A tryptophan in a loop of the target, a DUF2383 domain-containing protein from Pseudomonadota, was the most distinctive residue of this binding site. In the starting antibody Fv, side chains from both the heavy chain (HC) and the light chain (LC) gathered around it. All structures and effects on binding described here were predicted by computation, and none was measured at the bench.

Target sequence: MPEHNASADEEVLSDLAHKLVDQVALYGVAKDRARDPRVVDAIQRAKLARAELLQEISGKIWMQDMTAIDQGTKLGSAHKAFQRLRDMSDANDDAVIDEVERGEDYLRERVANAGHDVRLSAHTRNYLQTVVSRIERTLDEVRDLRKSL

Starting design: VH: EVQLQESGPSLVKPSQTLSLTCSVTGDSISSLAWSWIRKFPGNKLEYMGYIFILGFTNYHPSLKSRISITRDTSKNQYYLQLNSVTTEDTATYYCARGGLDYWGQGTSVTVSS VL: DIVLTQSPATLSVTPGDSVSLSCRASQSIEEYLHWYQQKSHESPRLLIKYASELLSGIPSRFSGSGSGTDFTLSINSVETEDFGMYFCQQSRELPATFGGGTKLEIK

Predicted starting complex, target first:
């Protein structure tokens, strides 16, 4: 596709929005499985940061490909993460931190890869770079938290 | 196949609240965005706003003080509420999916005493 | 708000003619311009998104071009089913806005 175009920007941002919906829901479940107040607080901050990001994106999206997004969520790794958290019988701070780190790292990889799409405007590529940086900050916080446990 | 259908009163008195329902089949309203648009006499179209995933909304600034878009995902319906209507709100009201690729058939609303 | 000005307001043609409909934006909207057709007693129908992307199922006689502020919808060899209203709409900036429409009618 030779044109750098708005359709590609909206496609990528819509896909990110759907992944963020899954992240926000996942972190809600993860928070319920944490016991240490520091872990609970860290998950809550991560959840709020992803909800804030989703709200920003909602002001940027006009058209959405419902078919592509629906397929992604049915087959994504978020489904397996929900199953692992749901199958826990007791609170487990280490396992919860593992799921948050895995979720953030997955999101970072997907956003970074999307940022290489040559069809995107420079505007959107620059925005995605800021999203990567925000995710990396959360990853640093989660890794530091793990050291203190 | 996605289908949208508007329903509600065809006549509303000035100063009252206009309430419309959009019933959706063939797709879930819990994903992405769902819009309300109206067409005035004289073929002028106005985008009124949308409800987005997680319940976020975005409204036309001129309507922001009196519009509300809500949803009930268990019924697969979303709603328009427009407060303090005047005769200038007389229009055909449409619901539509996000990028306006699927539209309801429209419902005519007259605001008159 | 971004104003979209459509011209002409009315275009009278004979089936078989080729036509161009203009939409001009009050400021650059890049390619964030979409075209709709509305026939009598029907809902609007999305024809073209992002200035030039034809939706599936729309006849190839329809095409769109332009970027920035000046956009054109072209119909090559108008058919009787093409008569009706045509609207442009921008999504570059909220609130999304529509043009005033062009009526395509039989001469």
């Amino acid at each position: 596709m030779p044109e750098h175009n708005a359709s590609a920007d909206e496609e990528v941002l819509s896909d990110l929005a759907h992944k963020l919906v899954d992240q926000v829901a996942l972190y809600g479940v993860a928070k319920d499985r944490a016991r240490d107040p520091r872990v609970v607080d860290a998950i809550q901050r991560a959840k709020l940061a992803r909800a804030e990001l989703l709200q920003e994106i909602s002001g940027k999206i006009w058209m959405q490909d419902m078919t592509a997004i629906d397929q992604g969520t049915k087959l994504g790794s978020a489904h397996k993460a929900f199953q692992r958290l749901r199958d826990m019988s007791d609170a487990n701070d280490d396992a919860v931190i593992d799921e948050v780190e895995r979720g953030e790292d997955y999101l970072r990889e997907r956003v970074a890869n999307a940022g290489h799409d040559v069809r995107l405007s420079a505007h959107t590529r620059n925005y995605l770079q800021t999203v990567v940086s925000r995710i990396e900050r959360t990853l640093d916080e989660v890794r530091d938290l793990r050291k203190s446990l | 196949e996605v289908q949208l259908q508007e329903s509600g009163p065809s006549l509303v008195k000035p100063s009252q609240t206009l309430s419309l329902t959009c019933s959706v089949t063939g797709d879930s309203i819990s994903s992405l965005a769902w819009s309300w648009i109206r067409k005035f006499p004289g073929n002028k179209l106005e985008y009124m706003g949308y409800i987005f995933i997680l319940g976020f909304t975005n409204y036309h600034p001129s309507l922001k003080s009196r519009i509300s878009i809500t949803r009930d995902t268990s019924k697969n319906q979303y709603y328009l509420q427009l407060n303090s209507v005047t005769t200038e709100d007389t229009a055909t009201y449409y619901c539509a999916r996000g990028g306006l690729d699927y539209w309801g058939q429209g419902t005519s609303v007259t605001v008159s005493s | 708000d971004i104003v979209l000005t459509q011209s002409p307001a009315t275009l009278s043609v004979t089936p078989g003619d080729s036509v161009s409909l203009s939409c001009r934006a009050s400021q650059s909207i890049e390619e964030y311009l979409h075209w709709y057709q509305q026939k009598s007693h029907e809902s609007p129908r999305l024809l073209i998104k992002y200035a030039s992307e034809l939706l599936s199922g729309i006849p190839s006689r329809f095409s769109g071009s332009g970027s920035g502020t000046d956009f054109t919808l072209s119909i090559n060899s108008v058919e009787t089913e093409d008569f009706g209203m045509y609207f442009c709409q921008q999504s570059r900036e909220l609130p999304a806005t529509f043009g005033g429409g062009t009526k395509l009618e039989i001469k």

Numbering runs sequentially along each chain, without an antibody numbering scheme. At the start, the tryptophan, target W62, lay against HC Y47 and L100 and LC H34, Q89, S91 and A96. CDR-H2 covered a helical surface that included target V21, L54, Q55 and S58, CDR-H1 met target Q64 and M66, and the LC also reached target A6, S7, E10 and M63.

HC F52→H gave a far lower predicted affinity than the starting design. In CDR-H2, the phenylalanine had rested against target L54 and S58. Histidine is smaller and more polar, so it may have been a poor partner for the leucine, but the mutant could not be placed reliably on the target and its contacts were unknown. The starting design remained the incumbent.

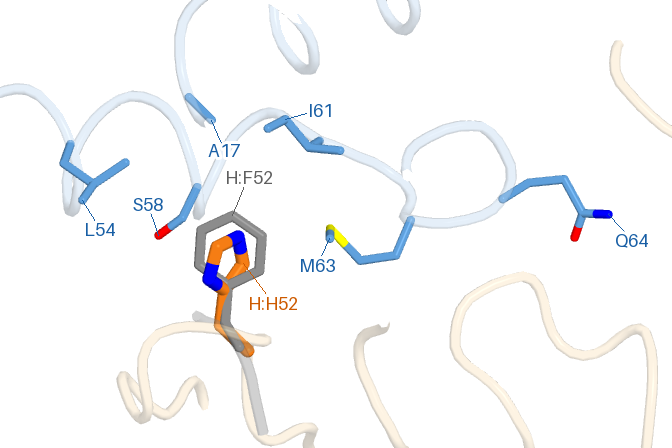
HC F52→H, with the old side chain in gray, the new one in orange, and target residues including L54, S58, I61 and Q64 in blue. These views use one predicted model apiece and draw its polar contacts as dashes; a bond that most other predictions lack is treated as absent in the text.

With HC L32→I, predicted affinity was higher. This CDR-H1 residue touched target Q64 and M66 both before and after the mutation. Isoleucine keeps the size and hydrophobicity of leucine while branching closer to the backbone, and the unchanged contacts did not explain the gain. The mutant became the incumbent.

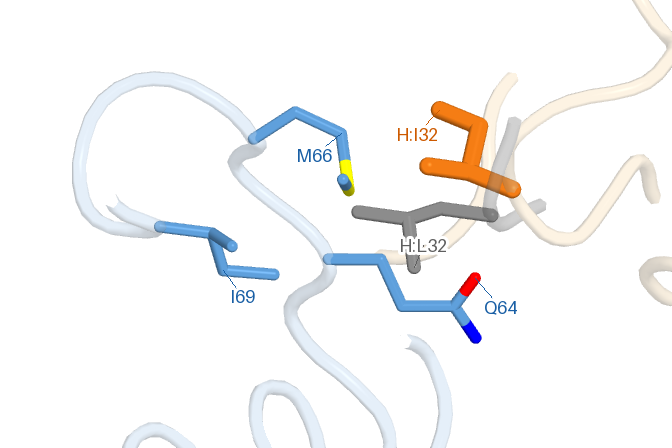
HC L32→I beside target Q64, M66 and I69.

HC I29→K/I32→L/I53→R raised predicted affinity again. HC position 29, in CDR-H1, made no lasting contact with the target as either residue. The restored HC L32 kept target Q64 but now lay against A17 and H18 instead of M66. In CDR-H2, HC R53 still touched target V21, as the long aliphatic stem of arginine allows, but gave up the isoleucine's contact with target L54.

Elsewhere, HC R97 gained packing and a salt bridge with target D65. HC A33 lost its backbone hydrogen bond to target Q64, and HC Y50 lost its packing against target S58 and a hydrogen bond to the backbone of G59. The new contacts may have outweighed those losses, though no single mutation could be credited. This mutant took over as the incumbent, carrying HC K29 and R53 forward with leucine back at position 32.

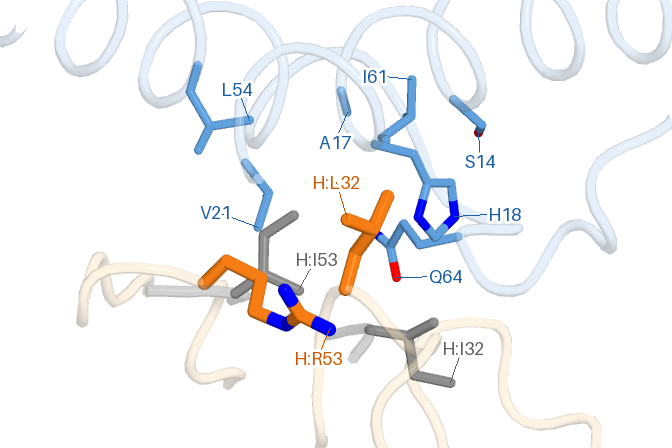
HC I32→L/I53→R among target S14, A17, H18, V21, L54 and Q64.

Predicted affinity fell sharply for HC L32→S/LC E31→Y. HC L32 had packed against target A17, H18 and Q64, whereas LC E31, in CDR-L1, had only grazed target H4, N5 and A6. No dependable model of the mutant complex emerged. A small polar serine would plausibly leave the leucine's patch uncovered, but the bulky tyrosine could also have contributed. Neither mutation was kept.

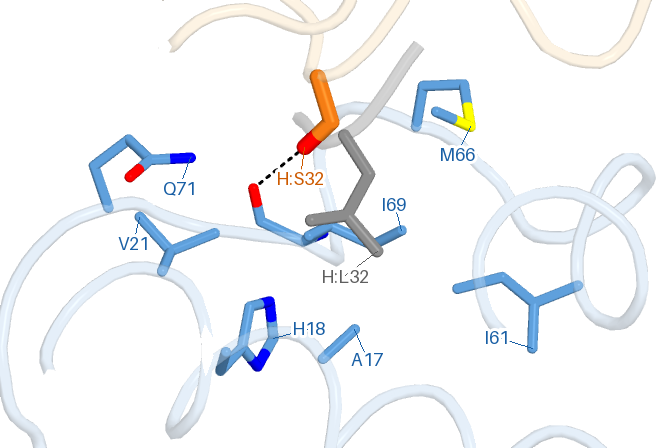
HC L32→S with nearby target residues, including A17, H18, V21 and I61.

HC Y50→R/G98→D also came out far below the incumbent in predicted affinity. HC Y50, in CDR-H2, had donated a hydrogen bond to the backbone of target S58; the arginine bonded to the backbones of both S58 and I61 and leaned on W62. In CDR-H3, HC G98 had lightly brushed target W62 and Q64, and the aspartate added only a faint contact with M66.

The binder also shifted on the target. HC F52 lost target L54 and I61, HC L32 exchanged target A17 for M66, and LC L46 picked up target M63. Lost hydrophobic packing, together with the cost of shielding two new charges from water, probably exceeded the value of an extra hydrogen bond. The incumbent stood.

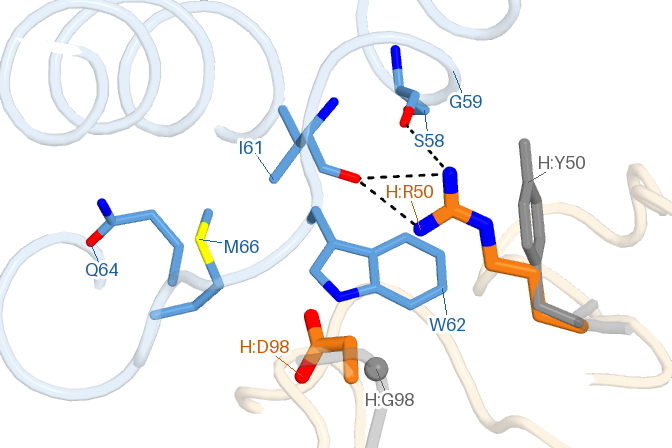
HC Y50→R/G98→D alongside target S58, G59, I61, W62, Q64 and M66.

For HC S31→T/HC G98→E/LC Y50→R, predicted affinity was much lower. In the incumbent, HC S31 of CDR-H1 hydrogen-bonded to target D65, and HC G98 skimmed target W62 and Q64. LC Y50, in CDR-L2, spread over target A6, S7, E10 and M63 and hydrogen-bonded to E10. The mutant's position on the target was too uncertain to show whether arginine paired with that glutamate. Removing the broad ring or crowding the glycine position could each have hurt, but the three mutations could not be separated, and all were dropped.

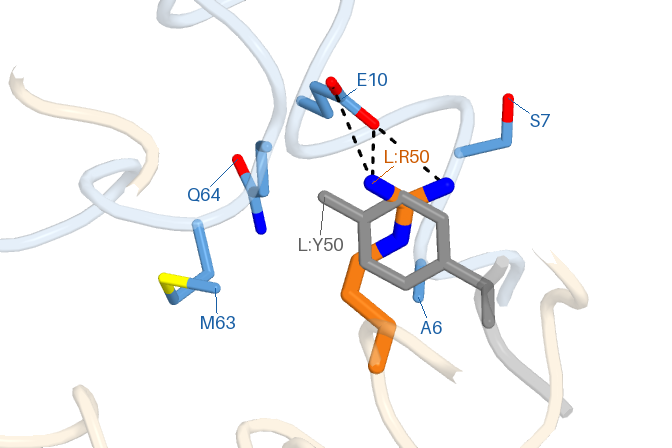
LC Y50→R facing target A6, S7, E10, M63 and Q64.

The single mutation HC R97→Y lowered predicted affinity. The CDR-H3 arginine had packed against target D65 and formed a salt bridge with it, while tyrosine found no consistent partner on the target. A neutral ring cannot complement the charge of aspartate, so the result suggested that the ion pair was useful. Arginine was retained.

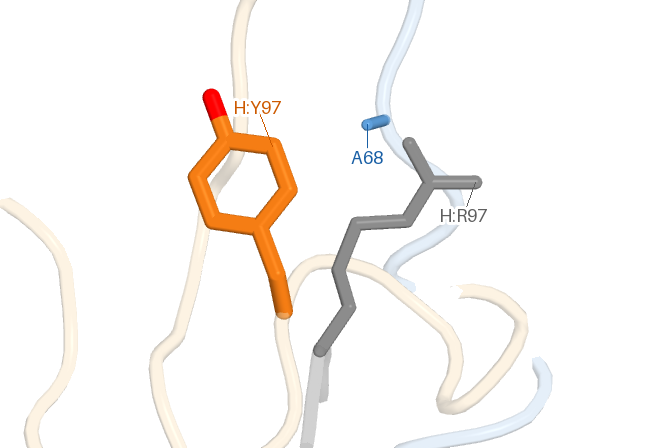
HC R97→Y near target A68, with the old binder superimposed on the new pose.

HC F52→T/R97→K brought a large drop in predicted affinity. HC F52 had been in contact with target L54, S58, I61 and Q64, and HC R97 with target D65, but the mutant yielded no trustworthy bound structure for comparison. Lysine preserves the positive charge, whereas threonine offers far less nonpolar surface than phenylalanine. Given the earlier histidine result, loss of the phenyl ring was the likelier cause, although lysine was never tested alone. The incumbent was unchanged.

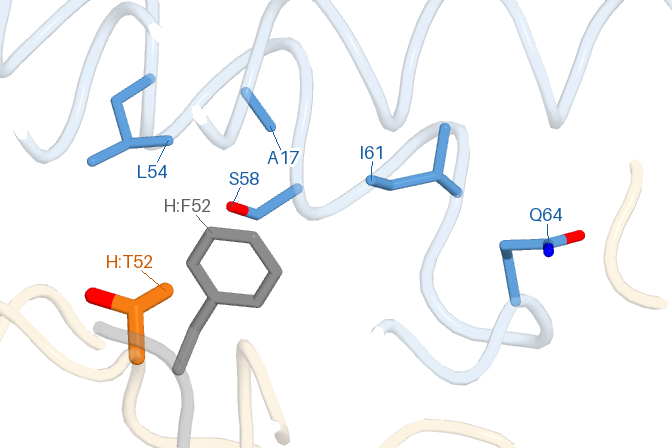
HC F52→T amid target A17, L54, S58, I61 and Q64.

HC L100→E/LC A96→Y had a higher predicted affinity than the incumbent. Both original residues, in CDR-H3 and CDR-L3 respectively, had simply packed against target W62. Now HC E100 hydrogen-bonded to the tryptophan, while LC Y96 lay against it and hydrogen-bonded to the backbone of target I61. The tryptophan also changed neighbours, gaining LC H34, L46 and K49 and leaving HC Y47 and LC Q89.

Tryptophan has a broad nonpolar ring system and an NH group that can donate a hydrogen bond, so an aromatic neighbour and a carboxylate acceptor may have served both sides of its character. The two mutations were carried forward together in the new incumbent.

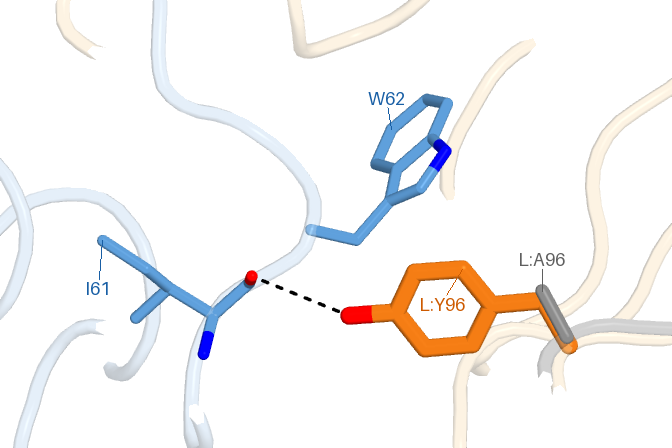
LC A96→Y next to target I61 and W62.

LC Y96→V left predicted affinity far lower. Valine still touched target W62 but had no hydroxyl to bond with the backbone of I61, and LC L46 and K49 lost their contacts with the tryptophan. A potentially repulsive approach between HC D101 and target D65 disappeared too, evidently without making up the difference. This single mutation showed that the tyrosine mattered in the presence of HC E100, probably through both its reach and its hydrogen bond, and it stayed.

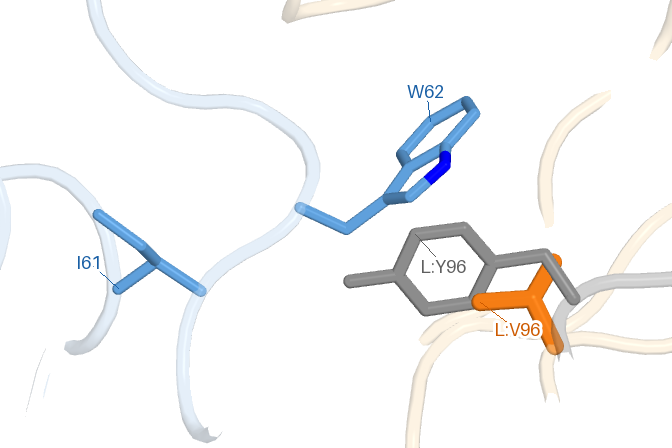
LC Y96→V next to target I61 and W62.

A steep fall in predicted affinity followed HC L32→M/HC G98→V/LC L94→I. Methionine kept the leucine's contacts with target A17 and H18 but lost those with S14 and Q64, including a hydrogen bond between the backbones of HC position 32 and target Q64. HC V98 packed against target W62, where glycine had only brushed W62, Q64 and D65. LC position 94, in CDR-L3, remained in marginal contact with target G59. The poorer CDR-H1 fit or the added bulk beside the tryptophan may have been responsible, and the mutant was set aside.

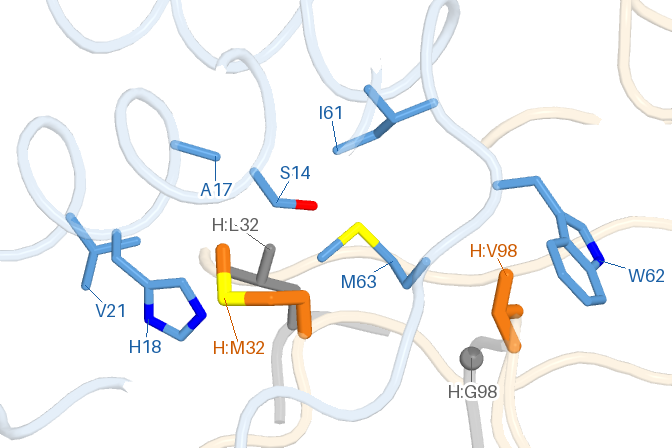
HC L32→M/G98→V with target residues including S14, A17, H18 and W62.

HC L54→F reduced predicted affinity greatly. This CDR-H2 leucine had sat against target V24 and L54, and phenylalanine kept both while adding V21. Its neighbours fared less well: HC S30 lost a backbone hydrogen bond to target H18, HC L32 lost target A17, and HC F52 lost target I61. The larger ring seemed to gain its contact at the expense of the surrounding fit, so the incumbent held.

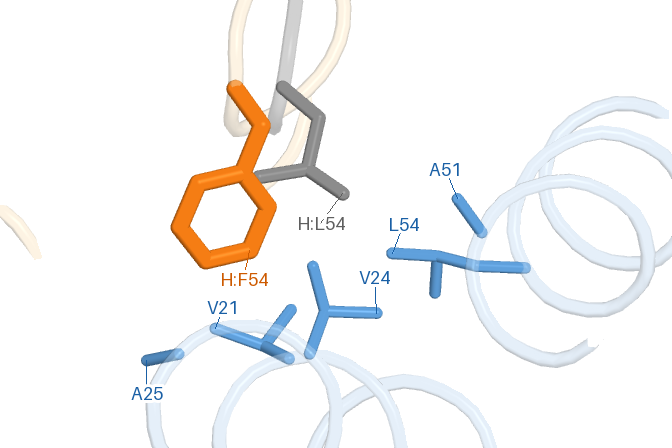
HC L54→F against target V21, V24, A25, A51 and L54.

With HC L54→V, predicted affinity was likewise far lower. The complex could not be modelled with confidence, leaving the fate of the contacts with target V24 and L54 unknown. Valine is shorter than leucine and branches nearer the backbone, so it may have failed to reach them. Together with the phenylalanine result, this pointed to a need for a particular size and shape beyond hydrophobicity alone. Leucine was kept.

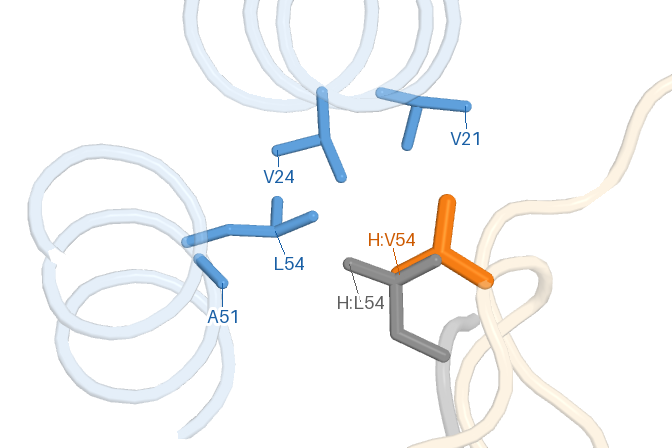
HC L54→V near target V21, V24, A51 and L54.

HC Y50→F/N58→V fell well short of the incumbent, with a much lower predicted affinity. In CDR-H2, HC Y50 had hydrogen-bonded to the backbone of target S58, and HC N58 had made only glancing contact with target S58 and G59. No reliable binding arrangement was found for the mutant. Phenylalanine lacks the hydroxyl needed for that bond, which offered one explanation, but an effect of the valine could not be excluded. Neither mutation was adopted.

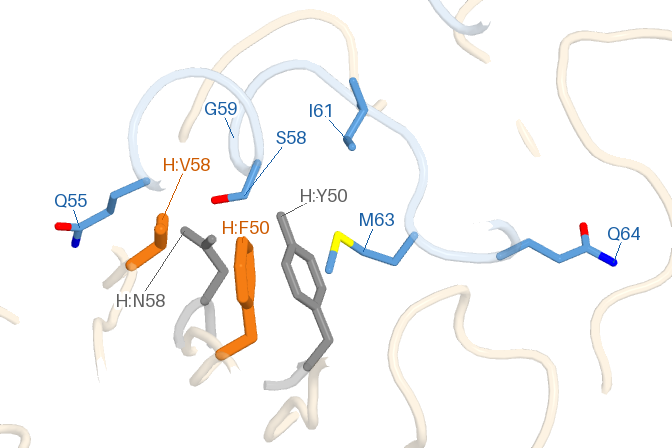
HC Y50→F/N58→V beside target residues including Q55, S58, G59 and I61.

The best design overall was the incumbent carrying HC I29→K/I53→R/L100→E and LC A96→Y. Its predicted affinity was far higher than that of the starting design, and its interface was modelled with confidence.

Final design: VH: EVQLQESGPSLVKPSQTLSLTCSVTGDSKSSLAWSWIRKFPGNKLEYMGYIFRLGFTNYHPSLKSRISITRDTSKNQYYLQLNSVTTEDTATYYCARGGEDYWGQGTSVTVSS VL: DIVLTQSPATLSVTPGDSVSLSCRASQSIEEYLHWYQQKSHESPRLLIKYASELLSGIPSRFSGSGSGTDFTLSINSVETEDFGMYFCQQSRELPYTFGGGTKLEIK

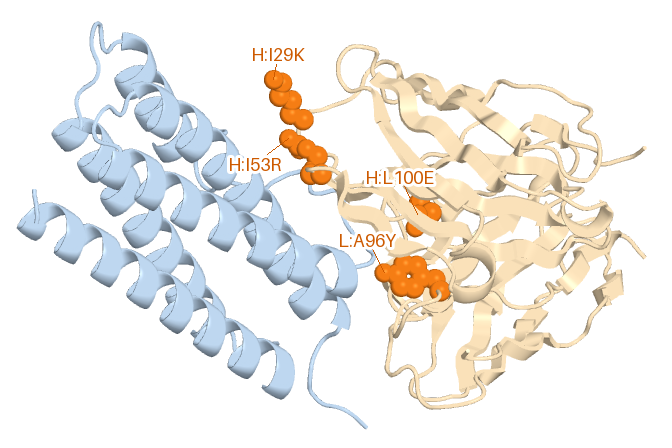
The whole final complex, with the target in pale blue, the binder in pale orange, and the side chains that differ from the start as orange spheres.

Against this target, the predictions favored a binder that enclosed target W62 and also supplied hydrogen bonds to its loop. That meant a tyrosine at LC 96, touching the tryptophan and bonding to the backbone of target I61, accompanied by a glutamate at HC 100 whose own contribution was not isolated. On the helical surface around target A17, H18, V24 and L54, they favored closely fitted hydrophobic side chains: phenylalanine at HC 52, leucine at HC 54, and leucine at HC 32, where isoleucine also did well in the starting background. The preferred polar contacts came from arginine at HC 97 opposite target D65, and from tyrosines at HC 50 and LC 50, bonded to the target S58 backbone and target E10 respectively. HC K29 and R53 were supported only as part of a combination.

The predictions argued most directly against histidine at HC 52, a larger or smaller side chain at HC 54, a short one at LC 96, and trading the charge at HC 97 for tyrosine. Every mutant that replaced HC G98 or either tyrosine at position 50 also had a far lower predicted affinity, so those residues appeared best left alone, although each was changed only alongside other mutations.